Reshaping a minibinder against a YdhG-like protein

The surface this binder covers is a patch of beta strands and adjoining loops on a YdhG-like domain-containing protein from unclassified Methanomassiliicoccales. It offers a mix of tyrosines, histidines, arginines and greasy side chains. The binder is a 65-residue helical miniprotein that meets it with two helices and the loop between them.

The target sequence, which may be one domain of the full protein: MDGKKVRMAKGPESVEEYLAALPVTVQEIVGELRAVIRSAAPDSKEIFRYRIPIFVHHGHLVGYAAYQDHYSLHLMSPELMRRFEDDLSAYGRTTATIHFSYDDPLPKDLIYRLVKARMAENEARE

The starting binder: DPEEEEVEELLAEIRRVINQLSPPAIDANFGAILKARDLIEAGERAVDARLLRRALRILRRIRNQ

Backbone model:
Amino acid sequence: MDGKKVRMAKGPESVEEYLAALPVTVQEIVGELRAVIRSAAPDSKEIFRYRIPIFVHHGHLVGYAAYQDHYSLHLMSPELMRRFEDDLSAYGRTTATIHFSYDDPLPKDLIYRLVKARMAENEARE
Amino acid sequence: DPEEEEVEELLAEIRRVINQLSPPAIDANFGAILKARDLIEAGERAVDARLLRRALRILRRIRNQ
Repeated sequence: MDGKKVRMAKGPESVEEYLAALPVTVQEIVGELRAVIRSAAPDSKEIFRYRIPIFVHHGHLVGYAAYQDHYSLHLMSPELMRRFEDDLSAYGRTTATIHFSYDDPLPKDLIYRLVKARMAENEARE
Repeated sequence: DPEEEEVEELLAEIRRVINQLSPPAIDANFGAILKARDLIEAGERAVDARLLRRALRILRRIRNQ
């Protein structure tokens, strides 16, 4: 078989398309995450950038993405990752991203506090 | 203007490379993507192709993982 003629399928181009492509159980978890972010940042806007959903409040605020074995909150602030180090000790993470397991409850209070802190950082830079 | 034309060409290439990044690569390297963003914004503002070429090198490294 030749094989090399097949183009990769075009990925989602909007938040709506992104969410619709997720398995239903993942859509529910991501829906809970989105709700916490919106409760902390009710005036924020949600856009699609870097192939993921991103919330905007005086600049890029936080982003999120779902994968087969985890989902991620992109906090976008290495400073806040360090400031919240004790609260984040139980989670896998990179310099600016927190990983969550589908098997654990969503830590709504922690996420709320993280988003509020990001809002304060963005507002102070304006 | 040759510098403005190069900046426009580099911005188009940057957009193409971002669209080629795999979801796992974006997740693992989002900090580097933010650094590239800062270079892109500065390069566009200053009409500075060197900053855009630096951003493109970051993004291509992520793609090639």

At the outset, the binder's I18 in helix 1 and I33 in helix 2 both rest against the target's Y50. The binder's N19 and L21 make backbone hydrogen bonds to the target's R51, and I26 leans on that same arginine. Along helix 2, P23 meets the target's Y67, D27 reaches H70, S72 and H99, F30 lies across Y50, I52, H74 and M76, L34 touches M76, and R37 hydrogen bonds to H60.

The structures and all effects on binding come from a prediction model, so treat them as plausible guesses and not as measurements. Every substitution is in the binder, and each mutant is built on, and compared with, the best design so far.

1. If P24E is tested, it should come out behind the starting design. The proline sits near the beginning of helix 2 and only grazes the target's Y67, as does the glutamate, so the contacts don't explain the drop. Proline may help by fixing the backbone where the helix starts. P24 stays.

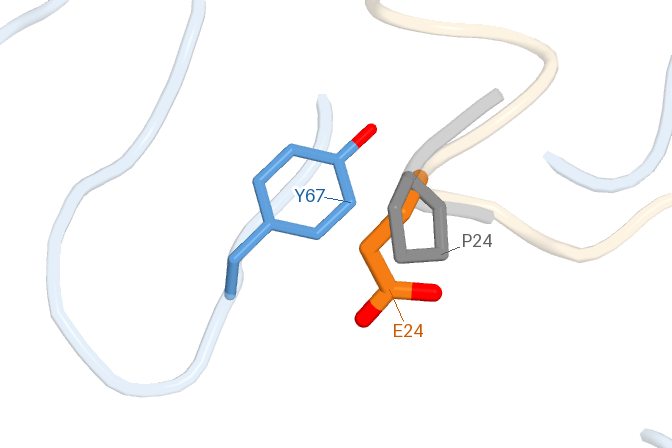
P24E beside the target's Y67, with the old side chain in gray, the new one in orange and the target's residues in blue. Dashes in these pictures mark polar contacts in a single prediction; the text goes by what most predictions agree on, which may be fewer bonds.

2. After L21I, predicted binding is worse than that of the best design so far, still the starting one. This loop residue keeps its backbone hydrogen bond to the target's R51, and the binder's R37 even picks up packing against the target's H60. Neither accounts for the loss, though isoleucine branches right next to the backbone and may suit the loop's shape less well. Leucine is kept.

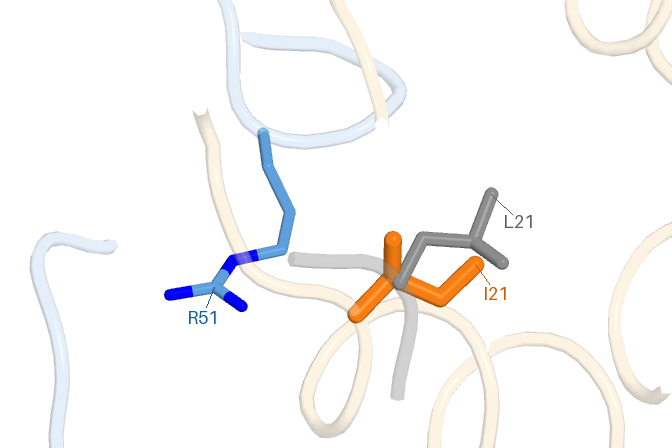
L21I and the target's R51.

3. The I26V mutant is predicted to bind the target about as well. Both side chains lie against the target's R51 from helix 2, so the carbon that valine lacks seems to add little there. With nothing gained, I26 remains.

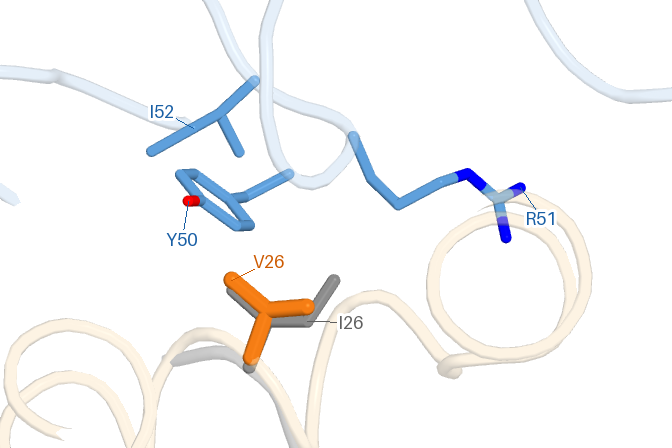
I26V with the target's Y50, R51 and I52.

4. With D27H, binding is expected to fall steeply. The aspartate in helix 2 rests against the target's Y67 and hydrogen bonds to H70, S72 and H99. With histidine in its place, the model cannot settle on a reliable way to dock the binder. A bulky ring probably cannot stand in for a compact carboxylate among three polar partners, and D27 is retained.

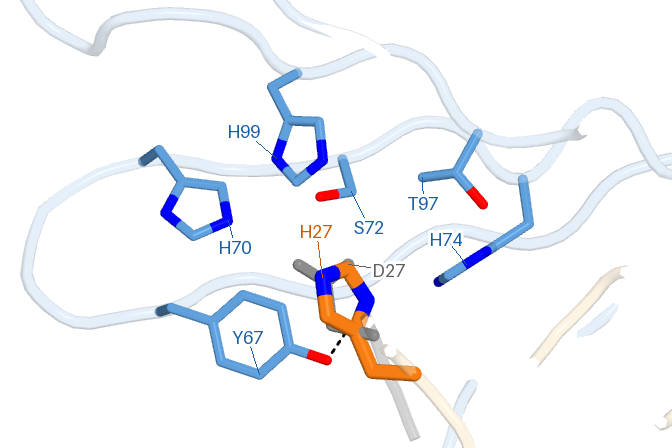
D27H among the target's Y67, H70, S72, H74, T97 and H99.

5. D27N is expected to weaken the complex greatly. Again the binder's placement becomes uncertain, so there are no new contacts to trust. Asparagine is almost the same size as aspartate, but it is neutral and trades one acceptor oxygen for a donor group. That suggests the target's H70, S72 and H99 need the charge or the paired acceptors, and that size alone is not enough. The aspartate stays.

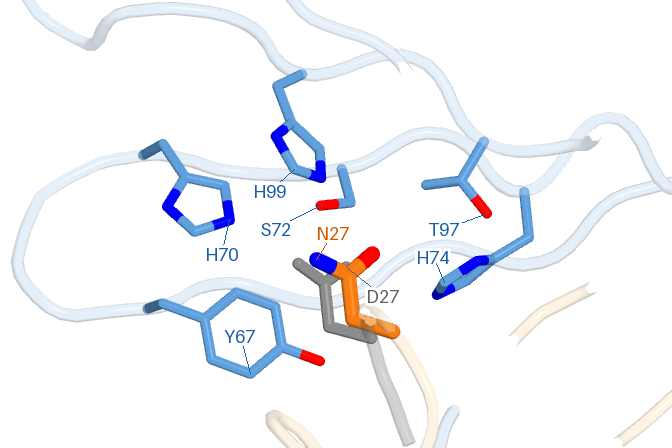
D27N, laid onto the earlier design's pose, with the target's Y67, H70, S72, H74, T97 and H99.

6. Put to the test, R37H should come out ahead of the starting design. The arginine, farther along helix 2, offers a hydrogen bond to the target's H60. Histidine instead hydrogen bonds to the target's Y50 and nestles against both Y50 and H60. A short polar ring plausibly fits these two aromatic neighbours better than a long, flexible chain does. This mutant becomes the best design so far.

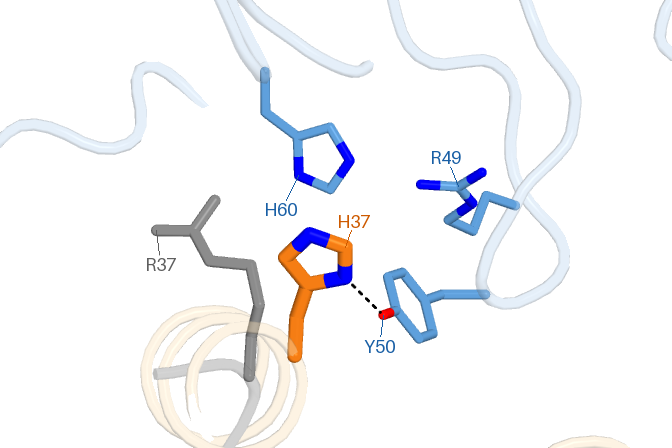
R37H with the target's R49, Y50 and H60.

7. Modelled binding after I18M is far worse than that of the best design so far. Isoleucine sits firmly against the target's Y50, whereas methionine only brushes Y50 and R51. Elsewhere, the binder's L34 gains contact with Y50 while H37 loses its packing against H60. The flexible methionine seems to support the tyrosine poorly and to unsettle the contacts nearby, so I18 is kept.

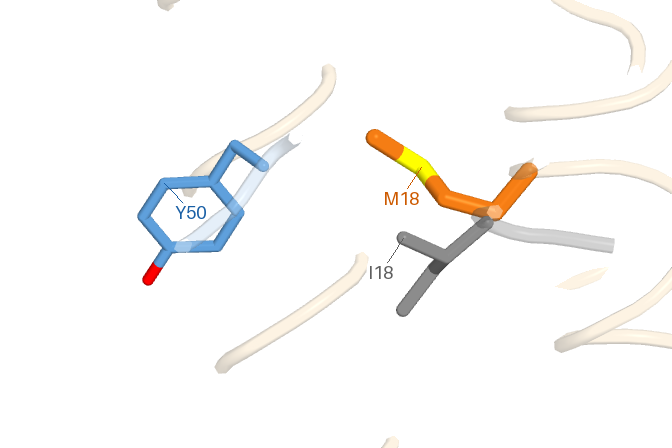
I18M next to the target's Y50.

8. The N19Q mutant is predicted to bind the target better. Both residues make a backbone hydrogen bond from helix 1 to the target's R51, so the contacts show no reason for the gain. Glutamine is generally more at home in a helix than asparagine and may steady this stretch. Q19 is carried forward alongside H37.

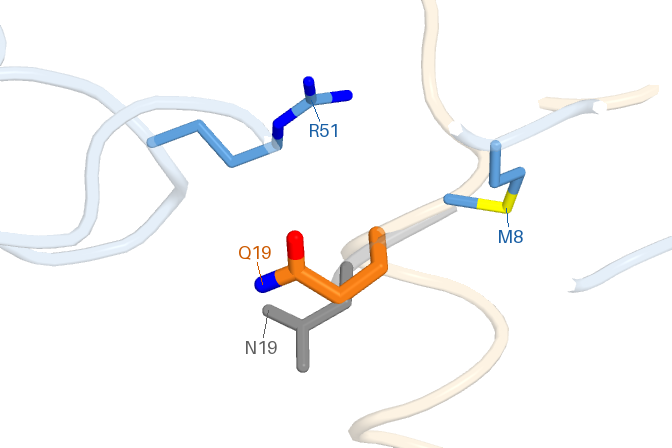
N19Q with the target's M8 and R51.

9. With G31A, binding is expected to stay level with the best design so far. Neither residue makes lasting contact with the target from this spot in helix 2. Alanine usually favors a helix more than glycine does, but no benefit shows here, and the glycine remains.

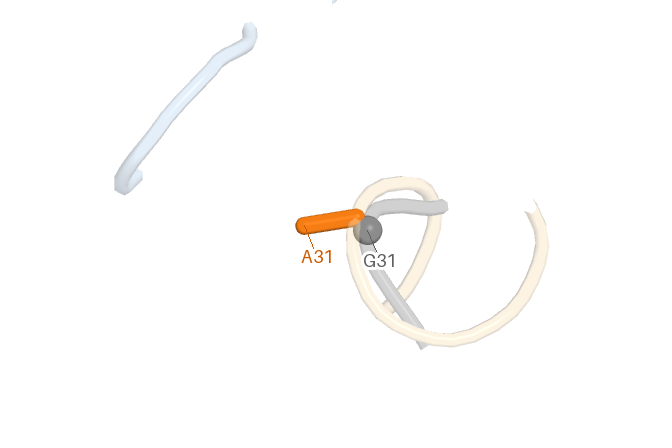
G31A, with no target residue close enough to be drawn.

10. H37F is expected to weaken the complex severely. In the best design so far, the histidine touches the target's R49, Y50 and H60 and hydrogen bonds to Y50. Phenylalanine still lies against Y50 and H60, but loses the R49 contact and has no polar atom for the hydrogen bond. An aromatic ring alone appears insufficient, and H37 stays.

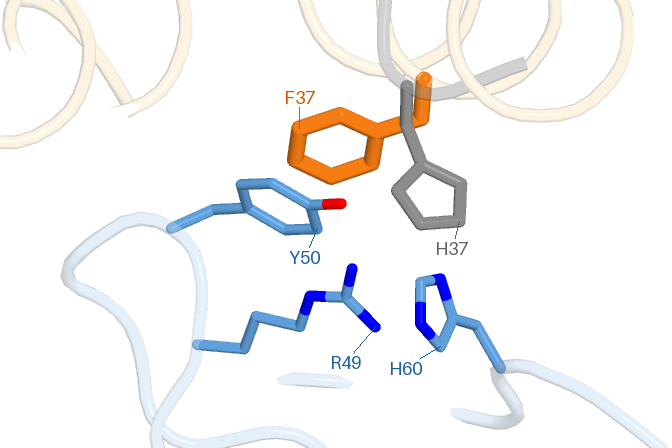
H37F with the target's R49, Y50 and H60.

11. If I33V is tested, it should trail the best design so far. Valine still reaches the target's Y50 from helix 2, but with one carbon fewer it probably covers the ring less fully. The same trim makes no real difference at binder position 26, which hints that the fit around Y50 is more exacting. I33 is retained.

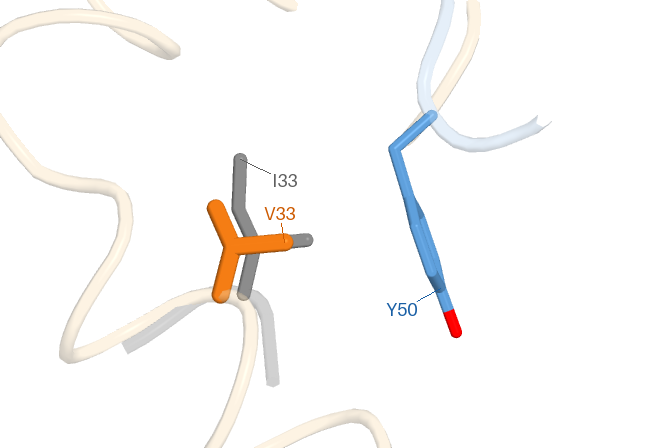
I33V against the target's Y50.

12. After I18F, computed binding is worse than that of the best design so far. Phenylalanine keeps the contact with the target's Y50 and adds both packing and a backbone hydrogen bond to R51, while the binder's F30 and L34 gain contact with Y50. Yet H37 loses its packing against the target's H60, just as it does with methionine at position 18. Both replacements may shift how helix 2 sits, at a cost the extra contacts don't repay. Isoleucine stays.

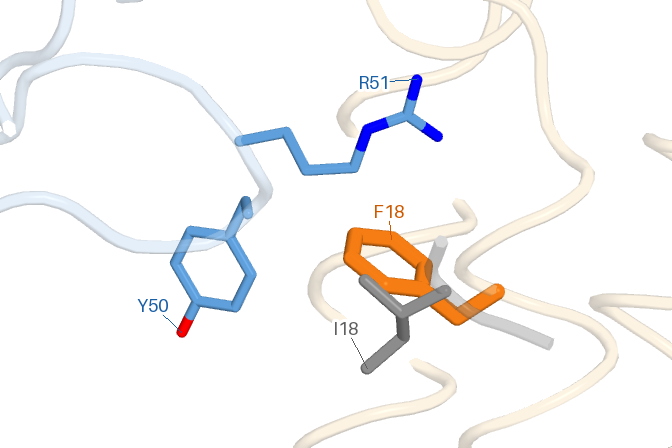
I18F with the target's Y50 and R51.

13. The P23V mutant is predicted to bind the target much less well. Proline and valine both rest against the target's Y67, so the contacts leave this large loss unexplained. Proline's rigid ring may set the start of helix 2 and sit against the tyrosine in a way valine cannot. P23 is kept.

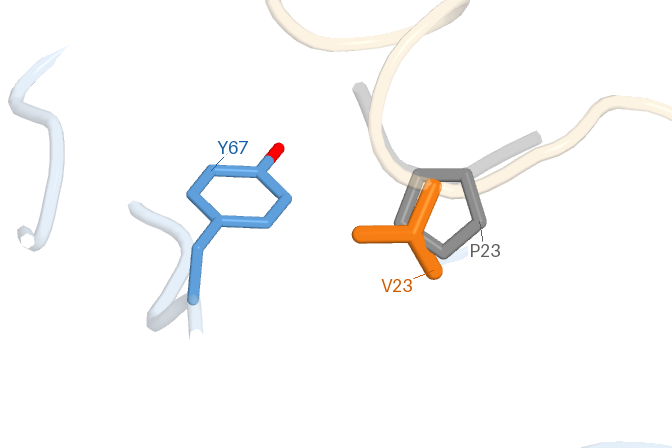
P23V beside the target's Y67.

14. With D27Q, binding is expected to drop sharply. The aspartate's hydrogen bonds to the target's H70, S72 and H99 give way to another complex the model cannot place with confidence. Glutamine is polar, but longer and uncharged. Together with histidine and asparagine, it points to a site that needs a carboxylate, and D27 remains.

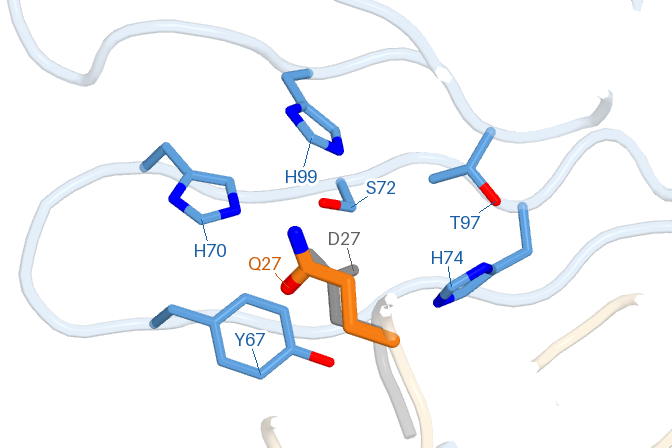
D27Q among the target's Y67, H70, S72, H74, T97 and H99.

15. R15E is expected to strengthen the complex. The arginine in helix 1 has no steady partner on the target, while glutamate forms a salt bridge with the target's R49. Reversing the charge likely turns an unhelpful neighbour of that arginine into an attractive one. E15 joins Q19 and H37 in the best design so far.

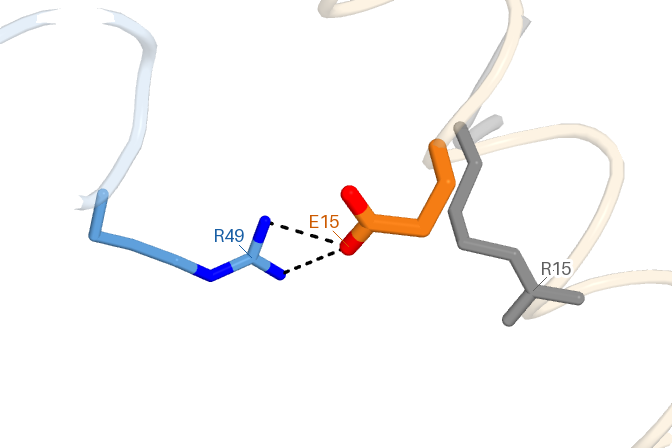
R15E and the target's R49.

16. Tested on this updated background, G31A should come out even with the best design so far. As before, neither glycine nor alanine holds a contact with the target. The position seems indifferent to an added methyl group, and G31 is left in place.

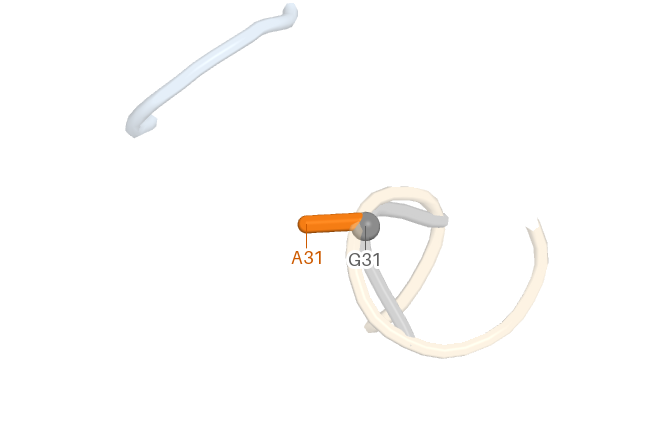
G31A on the updated design, with no target residue near enough to be drawn.

17. After L34V, predicted binding is better than that of the best design so far. Leucine and valine both touch the target's M76, so the contacts alone don't reveal why. The shorter side chain may let helix 2 settle more comfortably while keeping a hydrophobic partner for the methionine. V34 is carried forward.

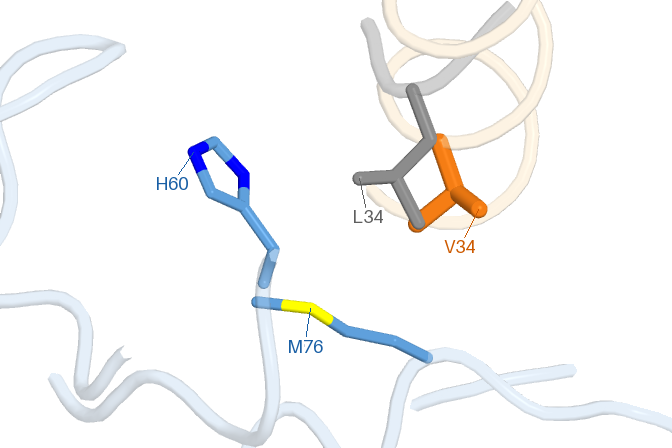
L34V with the target's H60 and M76.

18. The H37L mutant is predicted to bind the target far more weakly. Leucine keeps the packing against the target's Y50 and H60 but gives up the hydrogen bond to Y50, as phenylalanine does. Since arginine, which is polar but bonds to H60, also trails histidine, the likely requirement is a snug fit combined with a hydrogen bond to the tyrosine. H37 stays.

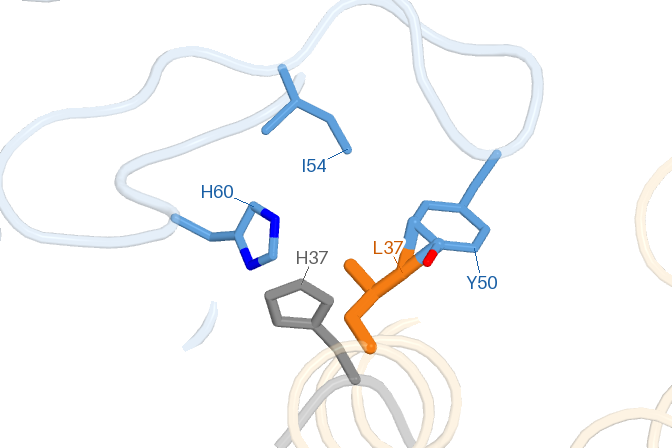
H37L with the target's Y50, I54 and H60.

The best design overall is R15E/N19Q/L34V/R37H. It is predicted to bind far better than the starting design, and the model is confident about its interface.

The final binder: DPEEEEVEELLAEIERVIQQLSPPAIDANFGAIVKAHDLIEAGERAVDARLLRRALRILRRIRNQ

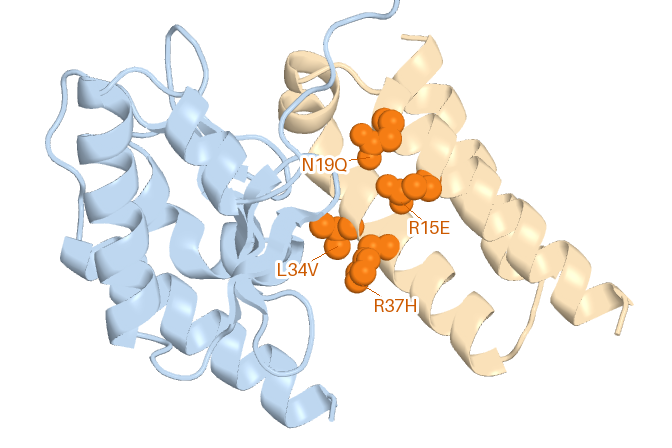
The whole final complex, with the target in pale blue, the binder in pale orange and the side chains that differ from the start as orange spheres.

So what does this target want from a binder? The predictions favor, above all, an aspartate at binder position 27 to meet the target's H70, S72 and H99. Around the target's Y50 they favor isoleucines at binder positions 18 and 33, and a histidine at 37 that hydrogen bonds to the tyrosine while touching H60. They also favor a glutamate at 15 to pair with the target's R49, and prolines at 23 and 24, the first resting against the target's Y67.

Near the target's R51, the preferred residues are glutamine at binder position 19 and leucine at 21, both bonding through the backbone, with either isoleucine or valine at 26. A small hydrophobic valine at 34 suits the target's M76, and position 31 accepts glycine or alanine. The binder's F30 covers the target's I52, H74 and M76, though no mutant probes its importance.

The predictions argue most strongly against histidine or an amide at binder position 27, a purely hydrophobic residue at 37, methionine at 18 and valine at 23. They also caution against adding bulk just to gain contacts, since phenylalanine at 18 touches more of the target and still fares worse in the model.